The starting design was a nanobody that lay across the helices of an ESAT-6-like protein from Mycolicibacterium, touching it with all three CDR loops. Every structure and binding outcome described here was computed, and none was measured.

Target sequence: MVDNSLRVNPDALVDGAQQLKNTHEELTALLTKVAAGQDSLRAVWTGSAASRANSNWSTLHDAFTAHIDQLADHAQDLHTAATAYRDRDQQSQAALDQQM

Starting nanobody: QVQLQESGGGLVQAGGSLRLSCAVSGIIRSPSLMYWYRQAPGKQRELVAIISIFGSANYADSAKGRFTISRDNTKNTVYLQMDNLKPEDTAVYYCNAVANRRSYWGQGTQVTVSS

The predicted pose of the binder on its target:
Amino acid sequence: MVDNSLRVNPDALVDGAQQLKNTHEELTALLTKVAAGQDSLRAVWTGSAASRANSNWSTLHDAFTAHIDQLADHAQDLHTAATAYRDRDQQSQAALDQQM
Amino acid sequence: QVQLQESGGGLVQAGGSLRLSCAVSGIIRSPSLMYWYRQAPGKQRELVAIISIFGSANYADSAKGRFTISRDNTKNTVYLQMDNLKPEDTAVYYCNAVANRRSYWGQGTQVTVSS
């Protein structure tokens, strides 16, 4: 039997999920600003060096996008876990109450 | 296989409205980010709006006050409501979604605003 004193607190999981959501939103806003800046630069900068910079930006944007996606996945996983732990606690408490 | 299918484009008179839709299929989780971009003839593709899976929306300056992005996570669909359309809004509008650590693009839908 897993010791409940190791304590997965569902509220702490929800708080962690909220922090990940906030970070995800901040990174999304930052990505939006950087992308707008890159679009402005692309409009006035041409040639082979500009082409290489655009390729590097695309690679960086894809990596950043993948990280943002991972944060969203983690936030959703924490919410799912908190719900599952909360449901098990209620079921255990209900069973105990009926025995008494 | 992730697929994006845009619809709702067309010809509209200046001052009119259109609602674009983009449905995402072939995914297990809802896309974490969904975008609308546009590309006018002879111009580079530009961001119009972003909406996160948590509902937070961000707009380019050209779209603020006239366009509204929204999403329905149960259908994995993003919408762009475009009001008070102007001839300079004429472009191919592209849907983009972030899922599976990757970015996916639709084929685009044409919006033409006549004066």

Residues are numbered sequentially along each chain, not by an antibody scheme. The binder's Arg29 and Arg101 formed salt bridges with an acidic stretch of the target comprising Asp69, Asp73 and Asp77. Its Leu33, Ile50, Phe54 and Val98 lay against the helices, while its Ser52 and Ser56 hydrogen-bonded to target Glu25. Each mutant was made from the best design so far, called the template.

The swap R101Q, in CDR3, was expected to leave binding about the same. Glutamine gave up the salt bridges to target Asp69 and Asp73 but kept the backbone hydrogen bond to Asp69 and rested against Ala66 and Gln70. The charge seemed dispensable, and the template was unchanged.

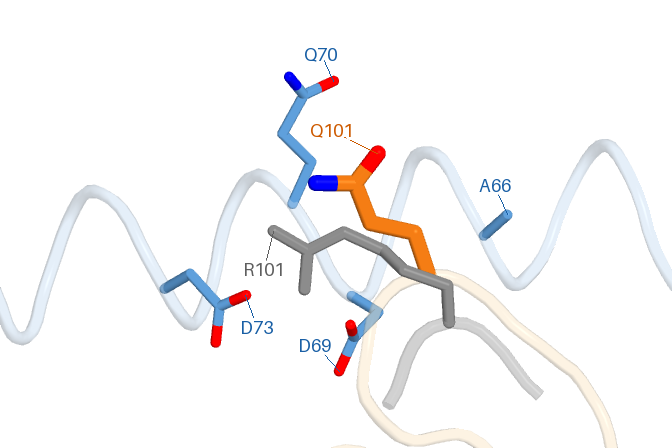
R101Q beside target Ala66, Asp69, Gln70 and Asp73, with the old side chain gray, the new one orange and target residues blue. In every panel, a dashed line is a polar contact in that particular model; a bond that most other predictions lack is treated as absent in the text.

S103G, also in CDR3, was expected to help, and this mutant became the template. Serine had made no steady contact, and glycine only grazed target Asp62. Elsewhere, binder Ser32 gained hydrogen bonds to target His24 and Asp69, and binder Tyr35 to Thr65, while the binder's Val98 and Arg101 lost their hold on Asp69. Glycine's flexibility may have let the loops settle differently.

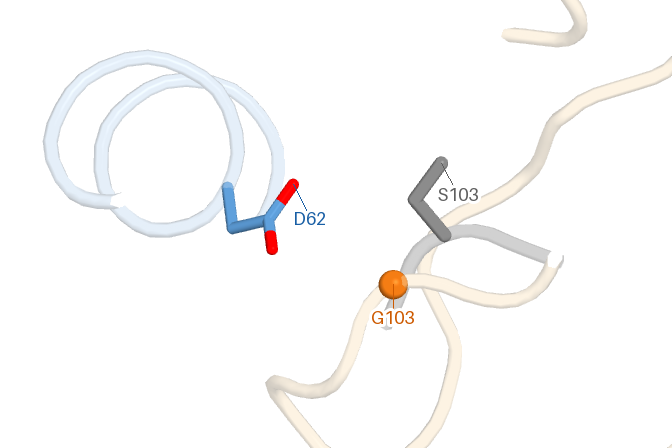
S103G near target Asp62.

With R29K in CDR1, no real change was expected, and arginine stayed. Lysine bridged target Asp69 and Asp73 where arginine had bridged Asp73 and Asp77, suggesting that either cation suited this acidic patch.

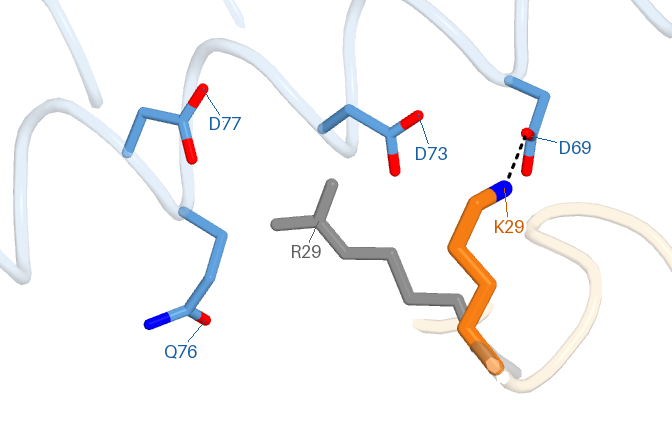
R29K with target Asp69, Asp73, Gln76 and Asp77.

Together, I53V in CDR2 and V98I in CDR3 were expected to hurt and were dropped. Binder position 53 remained at the fringe, near target Ala72. The larger Ile98 kept target Thr65 but lost Asp62, and the binder's Leu33 and Tyr35 no longer lay against Thr65. Packing there may have been disturbed, though neither swap was tested alone.

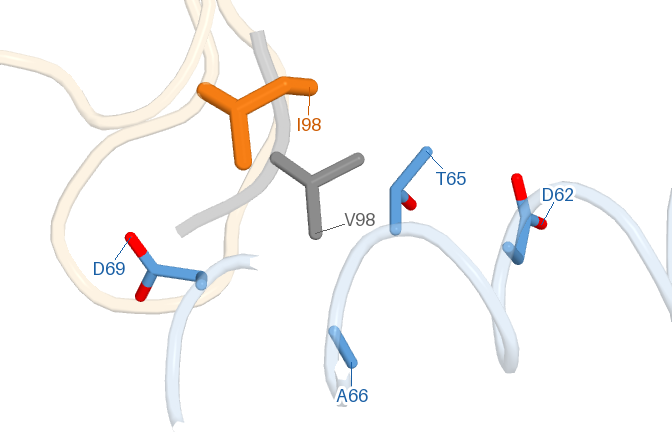
V98I with target Asp62, Thr65, Ala66 and Asp69.

The mutant carrying L33Y in CDR1 and Y59L in CDR2 was expected to hurt binding badly. Binder Leu33 had nestled against target Thr28, Thr65 and Ile68, whereas binder Tyr59 had only brushed Thr32. The mutant could not be placed reliably on the target, leaving the share of each swap unclear.

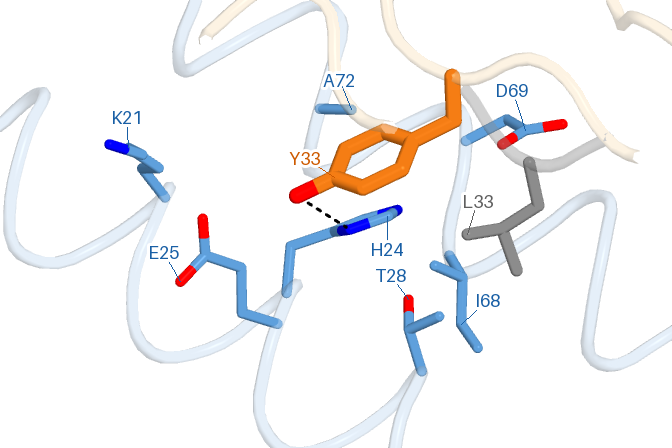
L33Y among target Lys21, His24, Glu25, Thr28, Ile68, Asp69 and Ala72.

L33F alone was also expected to hurt severely. No dependable pose emerged, so an aromatic ring here was enough to upset the model. The space leucine filled between target Thr28, Thr65 and Ile68 probably could not accept something so broad and rigid.

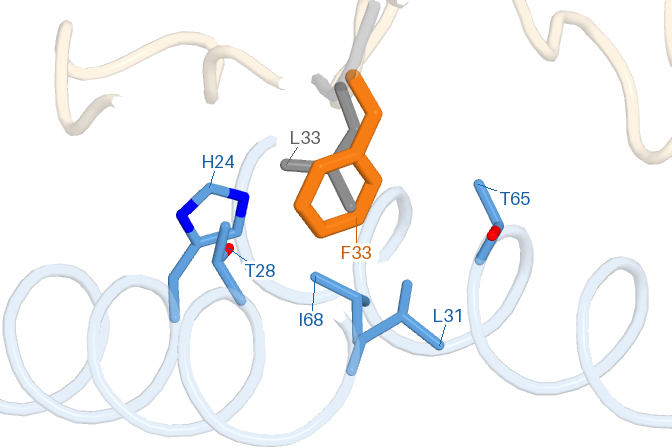
L33F with target His24, Thr28, Leu31, Thr65 and Ile68.

Combining Y35L in CDR1 with R101T was expected to hurt, so the template stood. Binder Tyr35 had lain against target Leu31, His61 and Thr65 and hydrogen-bonded to Thr65; leucine, shorter and without a hydroxyl, made no lasting contact. Binder Thr101 gained a backbone hydrogen bond to target Asp69, but binder Ser32 lost its bond to His24. Losing tyrosine was the likelier cause, though it was not isolated.

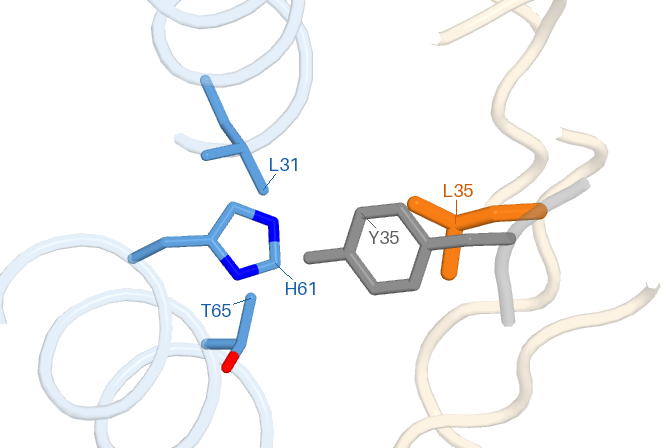
Y35L beside target Leu31, His61 and Thr65.

F54L, in CDR2, was expected to hurt greatly. The phenylalanine had spanned target Lys21, His24, Glu25 and Ala72, and with leucine the binder found no convincing position. A broad, flat ring apparently covered this surface in a way that a branched chain could not.

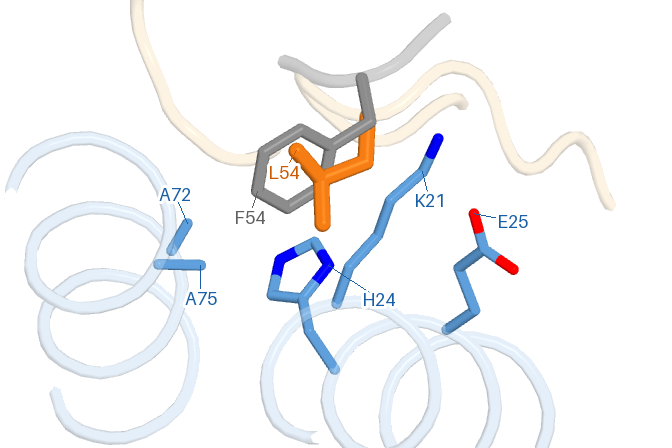
F54L with target Lys21, His24, Glu25, Ala72 and Ala75.

The CDR1 swaps I28Y and S32A were together expected to hurt a great deal. Binder Ile28 had no stable contact, but binder Ser32 hydrogen-bonded to target His24 and Asp69. Removing its hydroxyl could explain the lack of a trustworthy pose, as could disturbing the loop with a bulky tyrosine.

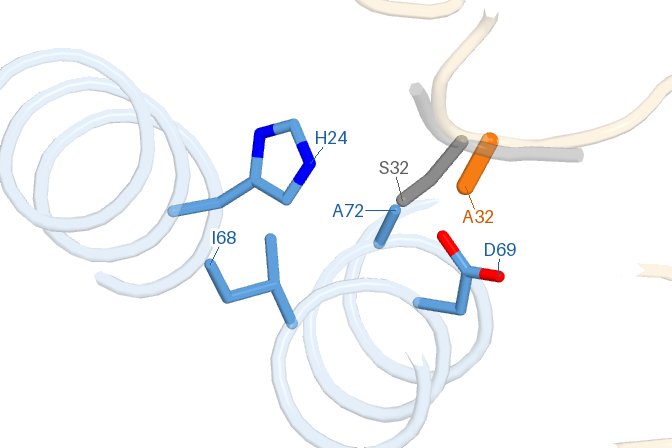
S32A with target His24, Ile68, Asp69 and Ala72.

Pairing I53Y with V98L was expected to hurt sharply. Binder Ile53 had just reached target Ala72, and binder Val98 had rested on Asp62 and Thr65. Both swaps added bulk, but the mutant's placement was too uncertain to show which mattered.

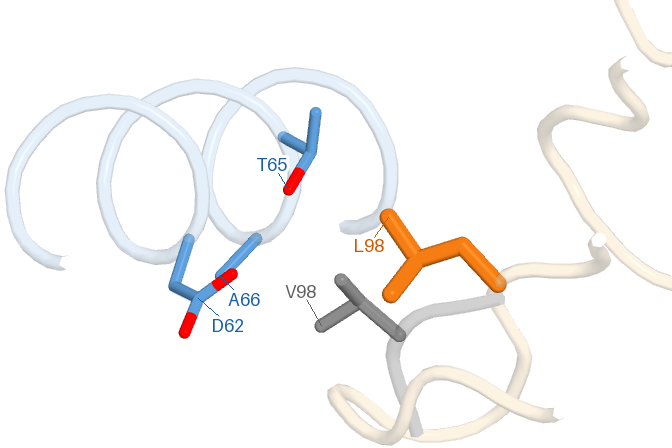
V98L near target Asp62, Thr65 and Ala66.

N58S in CDR2, joined with R101L, was expected to hurt and was set aside. Serine touched target Thr32 as asparagine had, and leucine, like arginine, only skimmed target Ala66 and Gln70. Binder Ser56 stopped packing against target Glu25, but other contacts appeared, so the changes offered no clear explanation.

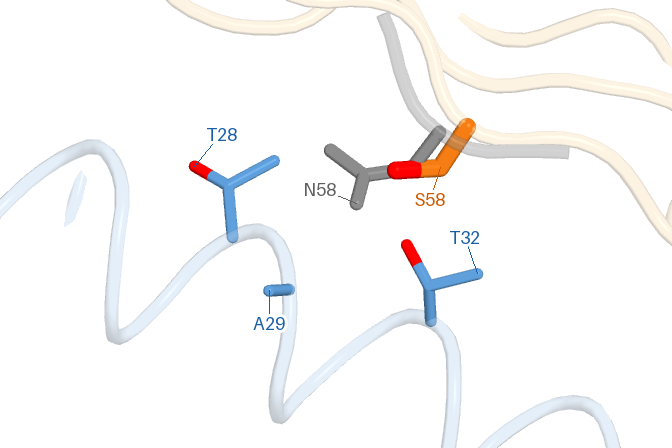
N58S beside target Thr28, Ala29 and Thr32.

The CDR2 swaps I50Y and S52Q were expected to help greatly, and this mutant became the template. Tyrosine covered target Thr28 as well as the Thr32 that isoleucine had touched. Glutamine traded serine's hydrogen bond to target Glu25 for one to His24 and lay against both residues.

The pose shifted too. Binder Tyr35 now hydrogen-bonded to target Thr32, binder Leu33 left Thr65 and met His24, and binder Ser32 gave up its bond to His24. The longer side chains plausibly fitted more of this helix, but the credit belonged to the pair.

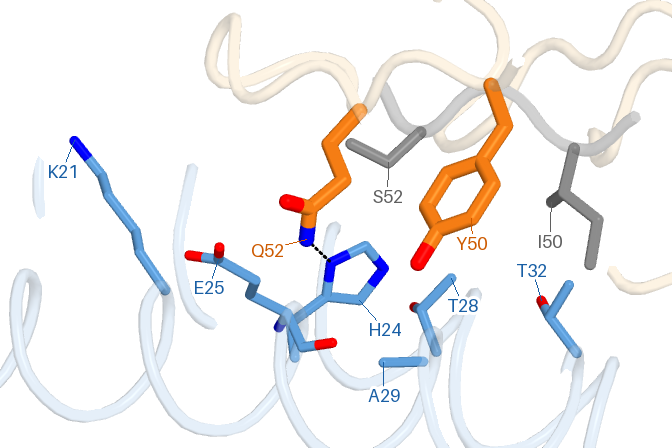
I50Y and S52Q along target Lys21, His24, Glu25, Thr28, Ala29 and Thr32.

F54N was expected to hurt heavily. In the new template, the ring lay across target Lys21, His24, Ala72, Ala75 and Gln76. Small, polar asparagine gave no credible pose, presumably because it could not cover the alanines and the neighboring side chains.

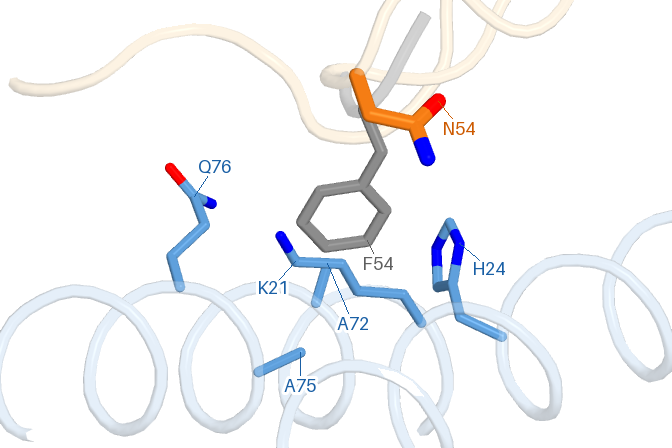
F54N laid onto the template's pose, with target Lys21, His24, Ala72, Ala75 and Gln76.

Repeated on this template, I53V with V98I was expected to make little difference and was not kept. Binder position 53 still touched target Gln76, and position 98 still touched Thr65 and Asp69. The pair's earlier cost thus seemed to depend on the surrounding pose.

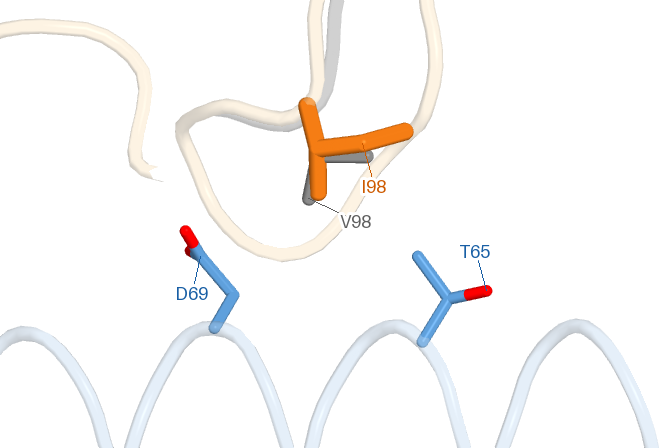
V98I beside target Thr65 and Asp69.

L33M was expected neither to help nor to hurt, and leucine remained. Methionine preserved the packing against target His24 and Thr28. Its flexible chain could probably adapt where rings had not, although those were tried in the earlier pose.

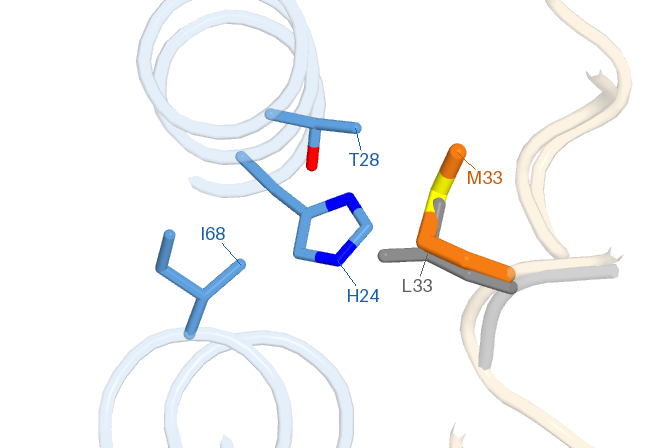
L33M with target His24, Thr28 and Ile68.

For Y50R, the expectation was that it would hurt severely. Tyrosine had lain over target Thr28 and Thr32, and arginine left the binder without a reliable placement. This uncharged patch had accepted isoleucine and tyrosine, so it likely wanted nonpolar packing more than a charge.

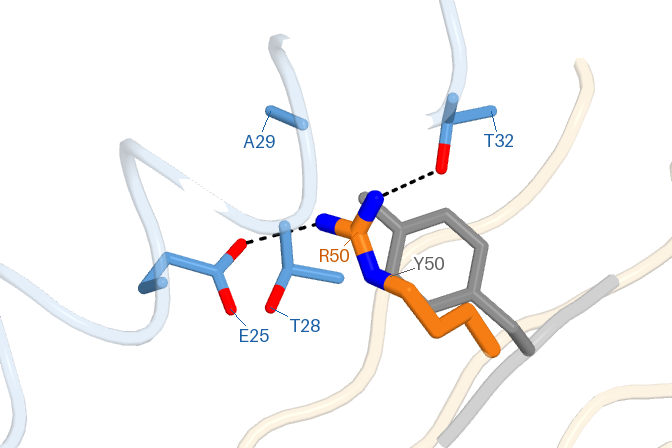
Y50R with target Glu25, Thr28, Ala29 and Thr32.

The combination of I53V and F54M was expected to hurt badly, and no persuasive pose was found. Valine had already been tolerated beside target Gln76 in another pairing, which pointed to the loss of binder Phe54. Methionine, though hydrophobic, lacked the flat face that had covered target His24, Ala72 and Ala75.

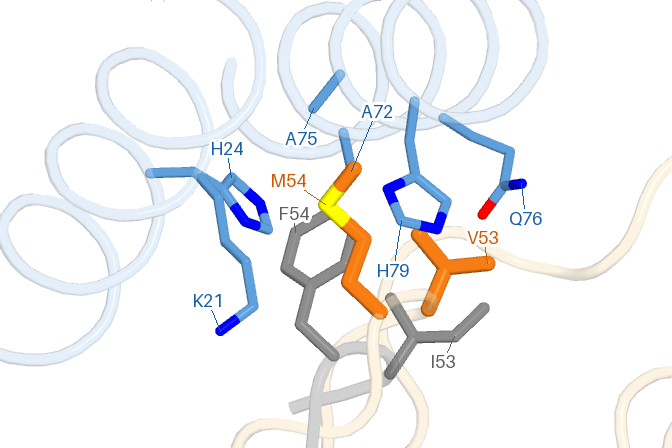
F54M and I53V with target Lys21, His24, Ala72, Ala75, Gln76 and His79.

S30P, in CDR1, was expected to have no appreciable effect and was not adopted. Neither serine nor proline made steady contact with the target, and the loop apparently tolerated the stiffer backbone.

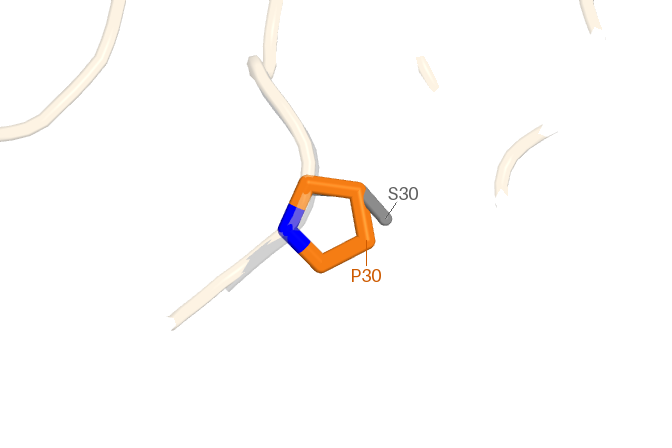
S30P, with no target residue close enough to be drawn.

The best design overall carried I50Y, S52Q and S103G. It was predicted to bind far better than the starting design, though its modelled interface was only moderately certain.

Final nanobody: QVQLQESGGGLVQAGGSLRLSCAVSGIIRSPSLMYWYRQAPGKQRELVAYIQIFGSANYADSAKGRFTISRDNTKNTVYLQMDNLKPEDTAVYYCNAVANRRGYWGQGTQVTVSS

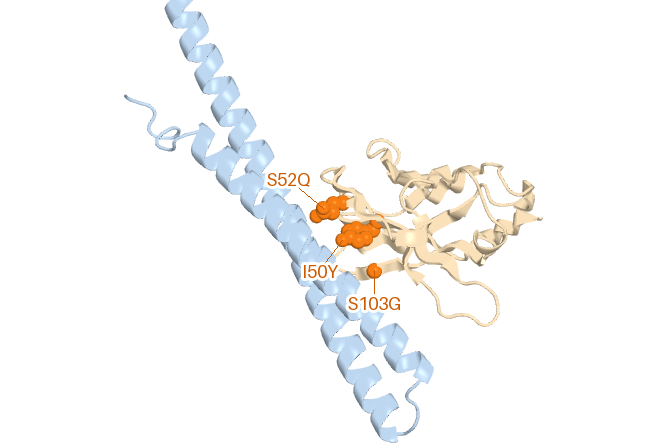
The final complex, with the target pale blue, the binder pale orange and the side chains that differ from the start as orange spheres.

The predictions favored a binder that covered this target's helices with well-fitted side chains. Binder position 54 called for phenylalanine over target His24, Ala72 and Ala75. Binder Tyr50 and Gln52 worked as a pair along the helix from target His24 to Thr32, supported by leucine or methionine at binder position 33. The binder's Ser32 and Tyr35 supplied hydrogen bonds and appeared worth keeping, although each was changed only alongside another swap.

At the acidic patch, arginine or lysine served at binder position 29, while the charge at 101 seemed optional. Valine was the safest choice at 98, and glycine was preferred to serine at 103. The changes to avoid were an aromatic ring at 33, arginine at 50 and the loss of the ring at 54.